Student: The target is a bacterial DUF4365 domain-containing protein: MRHDWSRLNHMQIGRYAEYFAKMHLVLLGLDVYSAEVDDRGIDFVVRQEPDRYWDVQVKSVRKLNYVFMRKEVFRLRHNLLLALVLFEEEREPDLYLIPASRWETPDGLFVDRDYDGKASKPEYGLNLSRKRLPELDPFRFDHAGASIFGPSAPA

The starting minibinder is: MKELIDKILSLFLELFAEIKIPRGDELYNGIKSKFENPEVSIKEALDDATNKADNSVERYLEDSHPTKEEKDKAFKIYNKIFNTIQEARAQ

This is the structural model for those sequences.
Amino acid sequence: MRHDWSRLNHMQIGRYAEYFAKMHLVLLGLDVYSAEVDDRGIDFVVRQEPDRYWDVQVKSVRKLNYVFMRKEVFRLRHNLLLALVLFEEEREPDLYLIPASRWETPDGLFVDRDYDGKASKPEYGLNLSRKRLPELDPFRFDHAGASIFGPSAPA
Amino acid sequence: MKELIDKILSLFLELFAEIKIPRGDELYNGIKSKFENPEVSIKEALDDATNKADNSVERYLEDSHPTKEEKDKAFKIYNKIFNTIQEARAQ
């Protein structure tokens, strides 16, 4: 029952993922503030320092499926994080913290799709697969804290 | 099982019409082909359908900025898809 994720629908999975991400960021000693209006794709804000804030967008994904963020709301700026919550049956979710700036250098996993001349809207994405999942290891929650929030991290 | 799969497919047509998804006929045919492919287990086809339903609603919310009424209509259909998929998983 605890890790029977297939019983939850998309809305329920998304809500759980947001709580899961918030709880973990609190473990890093960060102040977490809920966004009152969600019209810019931001699910919550994290304060690291009195003058250092991070906007966080949460994405949940079941198994290893394609994840997307519209460029309209997910702009590549240094103070925006994707909190990716990966659900697999019978396991606690995995959390990844990925700076939006990572998409400045697209590759086979971190994709950039403009869809010029087509009906689909521009997006950034993740082509998740079992083969590519290890490429996210630097962004695992246990690893990402120092690189994102440490003394040498960008402002 | 066949009746549940037919219901799922019919509900996808209803969802795609409600949210006016681009290339809805291609997405529908992709879902249908997974159920018809003997090399694809029923579990895999149901998982694929779940993911496509989730992604379709997410794209709708992000791209169309629907009103509360429009969201309620779309989610009503989505929940029927989800519940029918759960029924199919239970046999």

Tutor: All structures and binding effects here are computed estimates, and none has been tested by experiment.

Student: The first mutant changes binder aspartate 54 to threonine and phenylalanine 75 to tyrosine. Asp54, in helix 3, touches target His10 and forms a salt bridge with target Arg62, while Phe75, in helix 4, meets target Met11. What happens?

Tutor: Predicted binding is reduced, and the mutant cannot be placed reliably on the target. Losing the salt bridge may matter, but either substitution could be responsible.

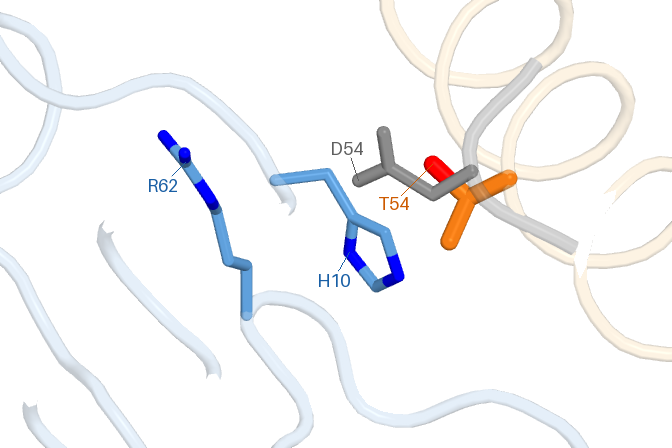
Aspartate 54 to threonine near target His10 and Arg62, with the old side chain gray, the new one orange and target residues blue. These views use one predicted model apiece and draw its polar contacts as dashes; only those that persist from model to model count as bonds in the text.

Student: What about aspartate 63 to tyrosine, in helix 3? Asp63 pairs with target Arg70 and makes a backbone hydrogen bond with target Lys121.

Tutor: Predicted binding is essentially unchanged, so the parent stays. Tyr63 lies against target Phe68, Arg70 and Lys121 and hydrogen-bonds to Glu123, perhaps offsetting the lost salt bridge.

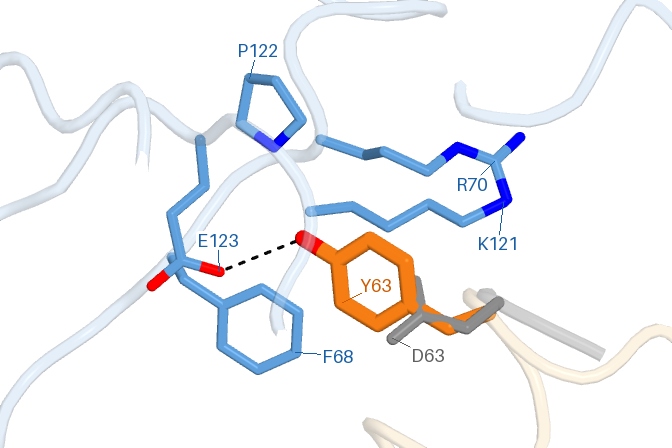
Aspartate 63 to tyrosine, with target Phe68, Arg70, Lys121 and Glu123.

Student: And threonine 50 to aspartate? This helix 3 threonine rests against target Arg62.

Tutor: The prediction is about level, and Thr50 stays. Asp50 only grazes target Lys63, forming no salt bridge despite the positive charges nearby.

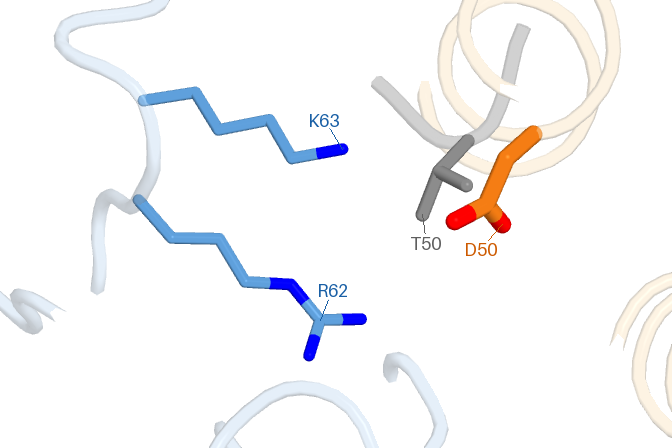
Threonine 50 to aspartate, with target Arg62 and Lys63.

Student: Binder Glu62, in helix 3, pairs with target Lys59 and touches target Phe68. What does glutamate 62 to tyrosine do?

Tutor: It leaves predicted binding much the same and is not kept. Tyr62 leans on target Arg70, possibly trading one useful contact for another.

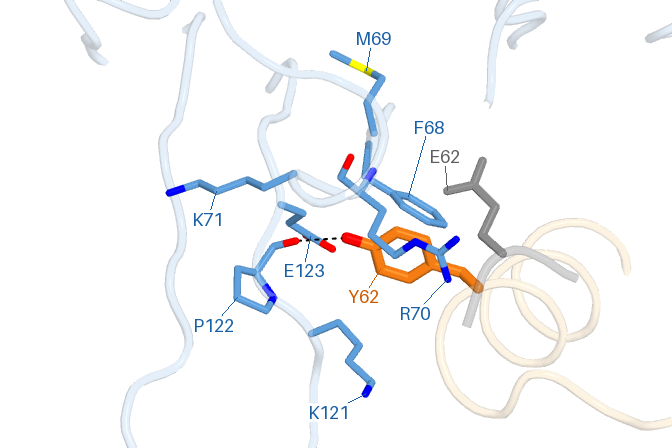
Glutamate 62 to tyrosine, with target Phe68 and Arg70.

Student: In helix 4, Tyr78 lies against target Asn9 and His10 and hydrogen-bonds to the His10 backbone. How does tyrosine 78 to arginine fare?

Tutor: It is predicted to destabilize the complex greatly, leaving no dependable bound arrangement. A flexible, charged chain probably cannot reproduce the fit of the ring and its hydroxyl.

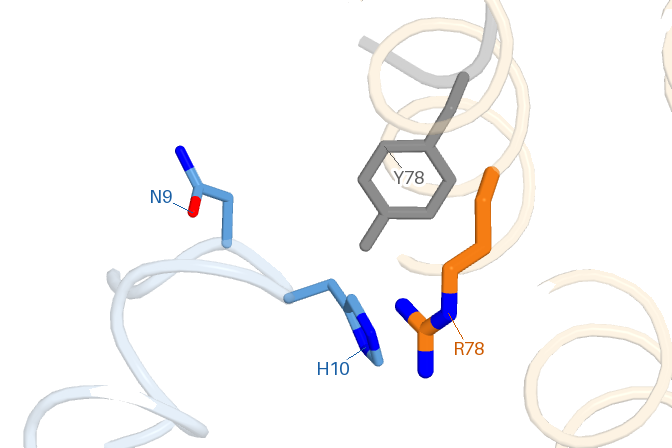
Tyrosine 78 to arginine, with target Asn9 and His10.

Student: Its neighbor Asn79 only brushes target Asn9. What about asparagine 79 to methionine?

Tutor: Predicted binding is greatly improved, and this mutant becomes the parent. Met79 settles against target Asn9, so the longer, nonpolar side chain probably covers surface that asparagine hardly reaches.

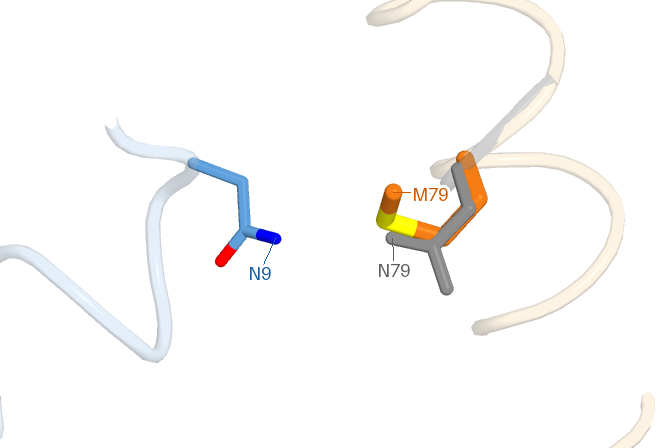
Asparagine 79 to methionine, with target Asn9.

Student: And histidine 65 to aspartate? This binder loop residue has marginal contact with target Glu72.

Tutor: Predicted binding is about the same, so His65 remains. Asp65 makes no lasting target contact, suggesting that the position contributes little.

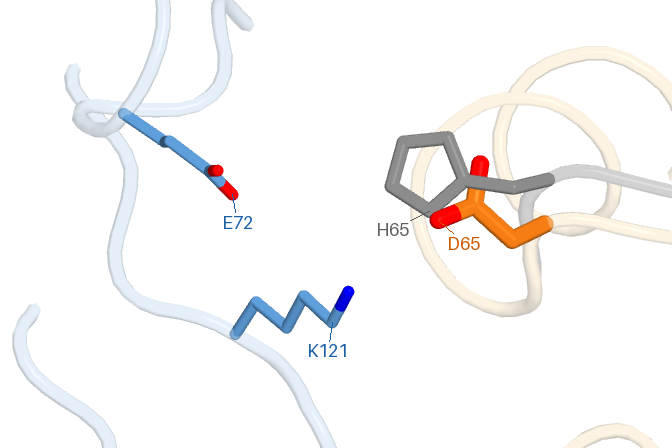
Histidine 65 to aspartate, with target Glu72 and Lys121.

Student: What does tyrosine 78 to aspartate do, where the ring meets target Asn9 and His10?

Tutor: Predicted binding is sharply reduced, with no trustworthy placement of the binder. Aspartate is probably too short to replace the ring, and burying its charge would be costly.

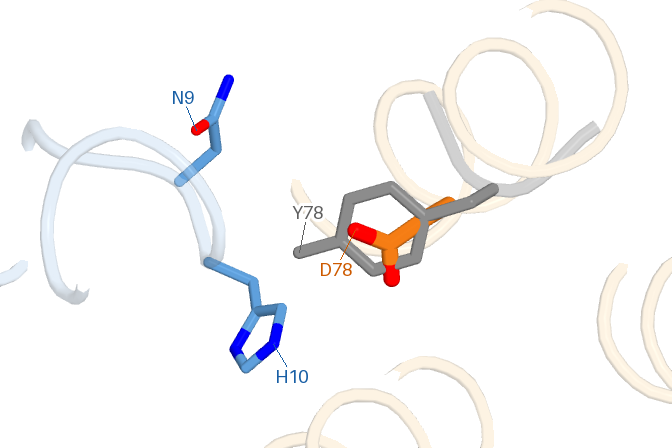
Tyrosine 78 to aspartate, with target Asn9 and His10.

Student: One helical turn along, Phe82 covers target Leu8 and Asn9. What about phenylalanine 82 to valine?

Tutor: This is predicted to destabilize the complex severely, and the new contacts are uncertain. Valine is also nonpolar, but presumably too small to reach across that target loop.

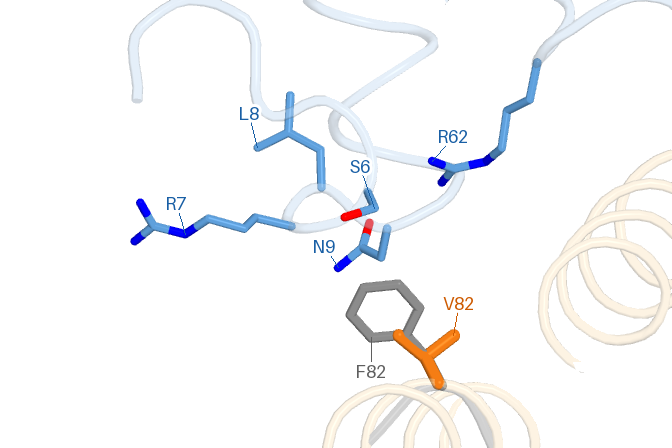
Phenylalanine 82 to valine, overlaid on the parent's pose, with target Leu8 and Asn9.

Student: Pro22, in a binder loop, touches target Ala119. Does proline 22 to serine matter?

Tutor: Predicted binding hardly moves, and Pro22 stays. Serine only skims target Ala119, so that contact seems dispensable.

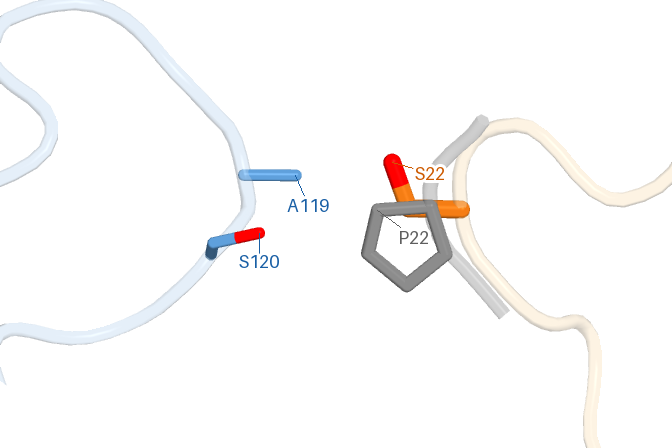
Proline 22 to serine, with target Ala119 and Ser120.

Student: Suppose aspartate 63 to tyrosine comes together with phenylalanine 75 to isoleucine? In the parent, Asp63 engages target Arg70 and Lys121, and Phe75 touches target Met11.

Tutor: The pair is predicted to stabilize the complex and joins Met79 in the parent. Tyr63 again contacts target Phe68, Arg70, Lys121 and Glu123, while Ile75 scarcely reaches target Met11. Binder Glu62 switches its salt bridge from target Lys59 to Arg70. Tyr63 alone is neutral in the starting design and Ile75 has no separate comparison, so neither can take the credit.

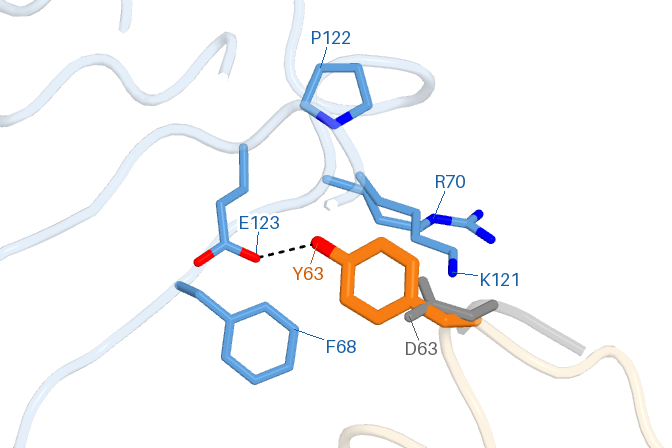
Aspartate 63 to tyrosine in the double mutant, with target Phe68, Arg70, Lys121 and Glu123.

Student: Gln86, in helix 4, hydrogen-bonds to the backbone of target Ser6. What about glutamine 86 to methionine?

Tutor: Predicted binding is effectively unchanged, so Gln86 stays. Met86 rests on target Arg7, which may compensate for the missing hydrogen bond.

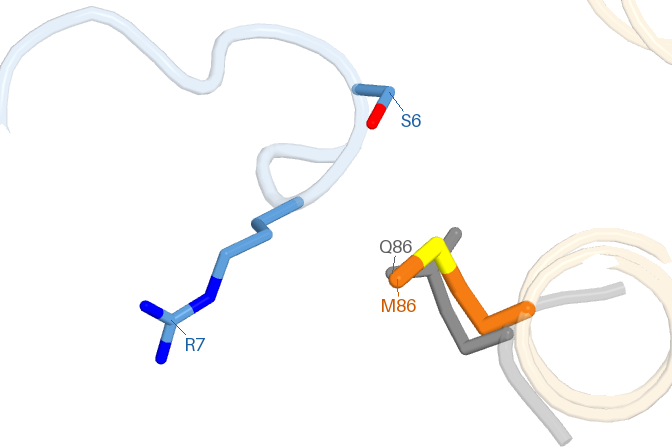
Glutamine 86 to methionine, with target Ser6 and Arg7.

Student: And tyrosine 63 to leucine? The ring touches target Phe68, Arg70 and Lys121, with a hydrogen bond to Glu123.

Tutor: Predicted binding is greatly reduced. Leu63 retains target Phe68 and Arg70 but loses Lys121 and Glu123, and binder Asp47 loses its salt bridge with target Lys63. Both aspartate and tyrosine make polar contacts here, which may be what leucine lacks.

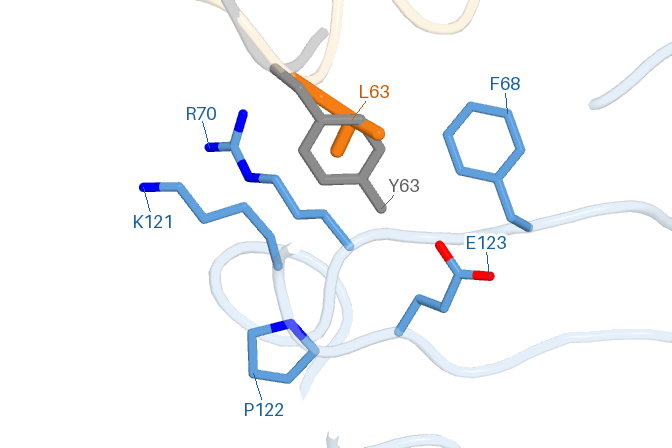
Tyrosine 63 to leucine, with target Phe68, Arg70, Lys121 and Glu123.

Student: Binder Tyr78 now touches target Met11 as well as Asn9 and His10. How does tyrosine 78 to glutamine compare?

Tutor: It is predicted to destabilize the complex strongly. Gln78 just brushes target His10, and binder Thr50 and Asn51 lose contact with target Arg62 and Asn65, respectively. Since a neutral replacement also suffers, the ring and its hydrogen bond probably matter beyond any charge effect.

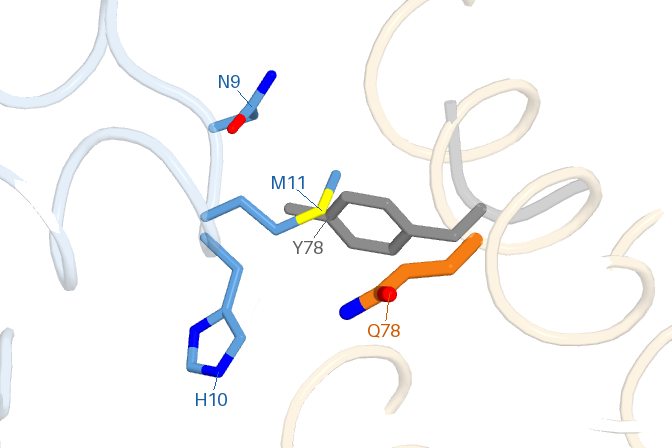
Tyrosine 78 to glutamine, with target Asn9, His10 and Met11.

Student: What about aspartate 54 to glutamine, where Asp54 touches target His10 and pairs with target Arg62?

Tutor: Predicted binding is heavily reduced. Gln54 hydrogen-bonds to both residues but cannot form a salt bridge. The negative charge therefore seems important, consistent with the double mutant containing Thr54.

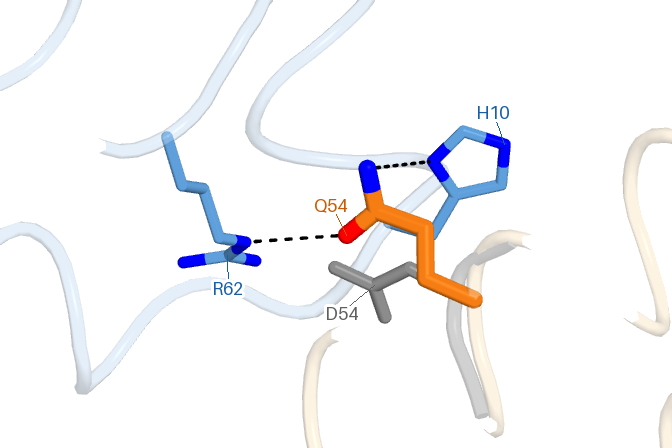
Aspartate 54 to glutamine, with target His10 and Arg62.

Student: Val57, in helix 3, has no persistent target contact. What does valine 57 to leucine do?

Tutor: Predicted binding is improved, and Leu57 enters the parent. It makes only glancing contact with target His10 and Met11. It may fill space better, but those contacts alone do not explain the gain.

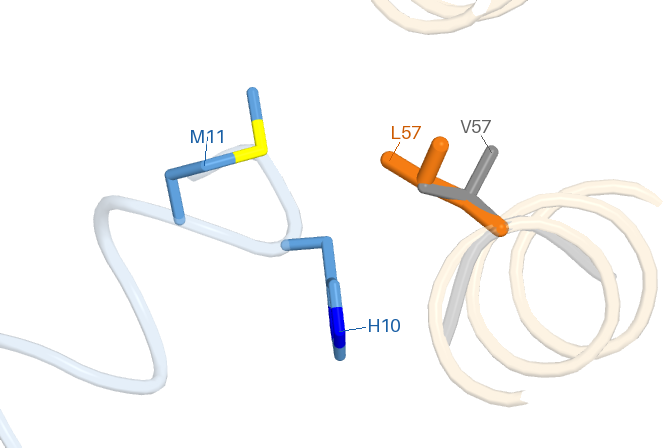
Valine 57 to leucine, with target His10 and Met11.

Student: And glutamine 86 to leucine, at the hydrogen bond to the target's Ser6 backbone?

Tutor: Predicted binding is practically unchanged, and the parent stays. Leu86 lightly touches target Ser6 and Arg7. As with methionine, the hydrogen bond appears expendable.

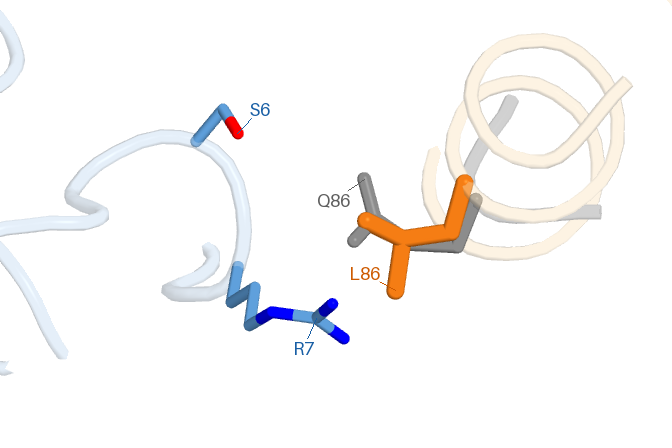
Glutamine 86 to leucine, with target Ser6 and Arg7.

Student: Which design ranks best overall?

Tutor: The one carrying Leu57, Tyr63, Ile75 and Met79, whose predicted binding is greatly improved over the start: MKELIDKILSLFLELFAEIKIPRGDELYNGIKSKFENPEVSIKEALDDATNKADNSLERYLEYSHPTKEEKDKAIKIYMKIFNTIQEARAQ

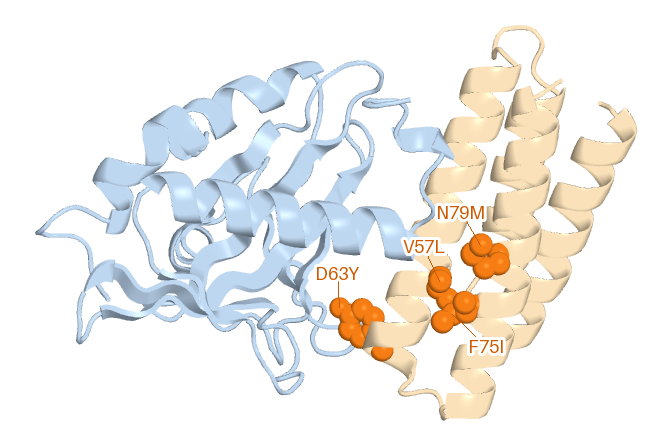
The final complex, with the target pale blue, the binder pale orange and side chains that differ from the start as orange spheres.

Student: What does this target want from a binder?

Tutor: The predictions favor an interface carried by binder helices 3 and 4. Against target Leu8 through Met11, they favor large side chains: tyrosine at 78 with its backbone hydrogen bond, methionine at 79 and phenylalanine at 82. On helix 3, they favor aspartate at 54 facing target Arg62, leucine at 57, and a residue capable of polar contacts at 63, with tyrosine ranking best in combination with Ile75.

Binder positions 22, 50, 62, 65 and 86 tolerate the substitutions tried. The predictions argue against neutralizing Asp54, replacing the rings at 78 or 82, or putting leucine at 63.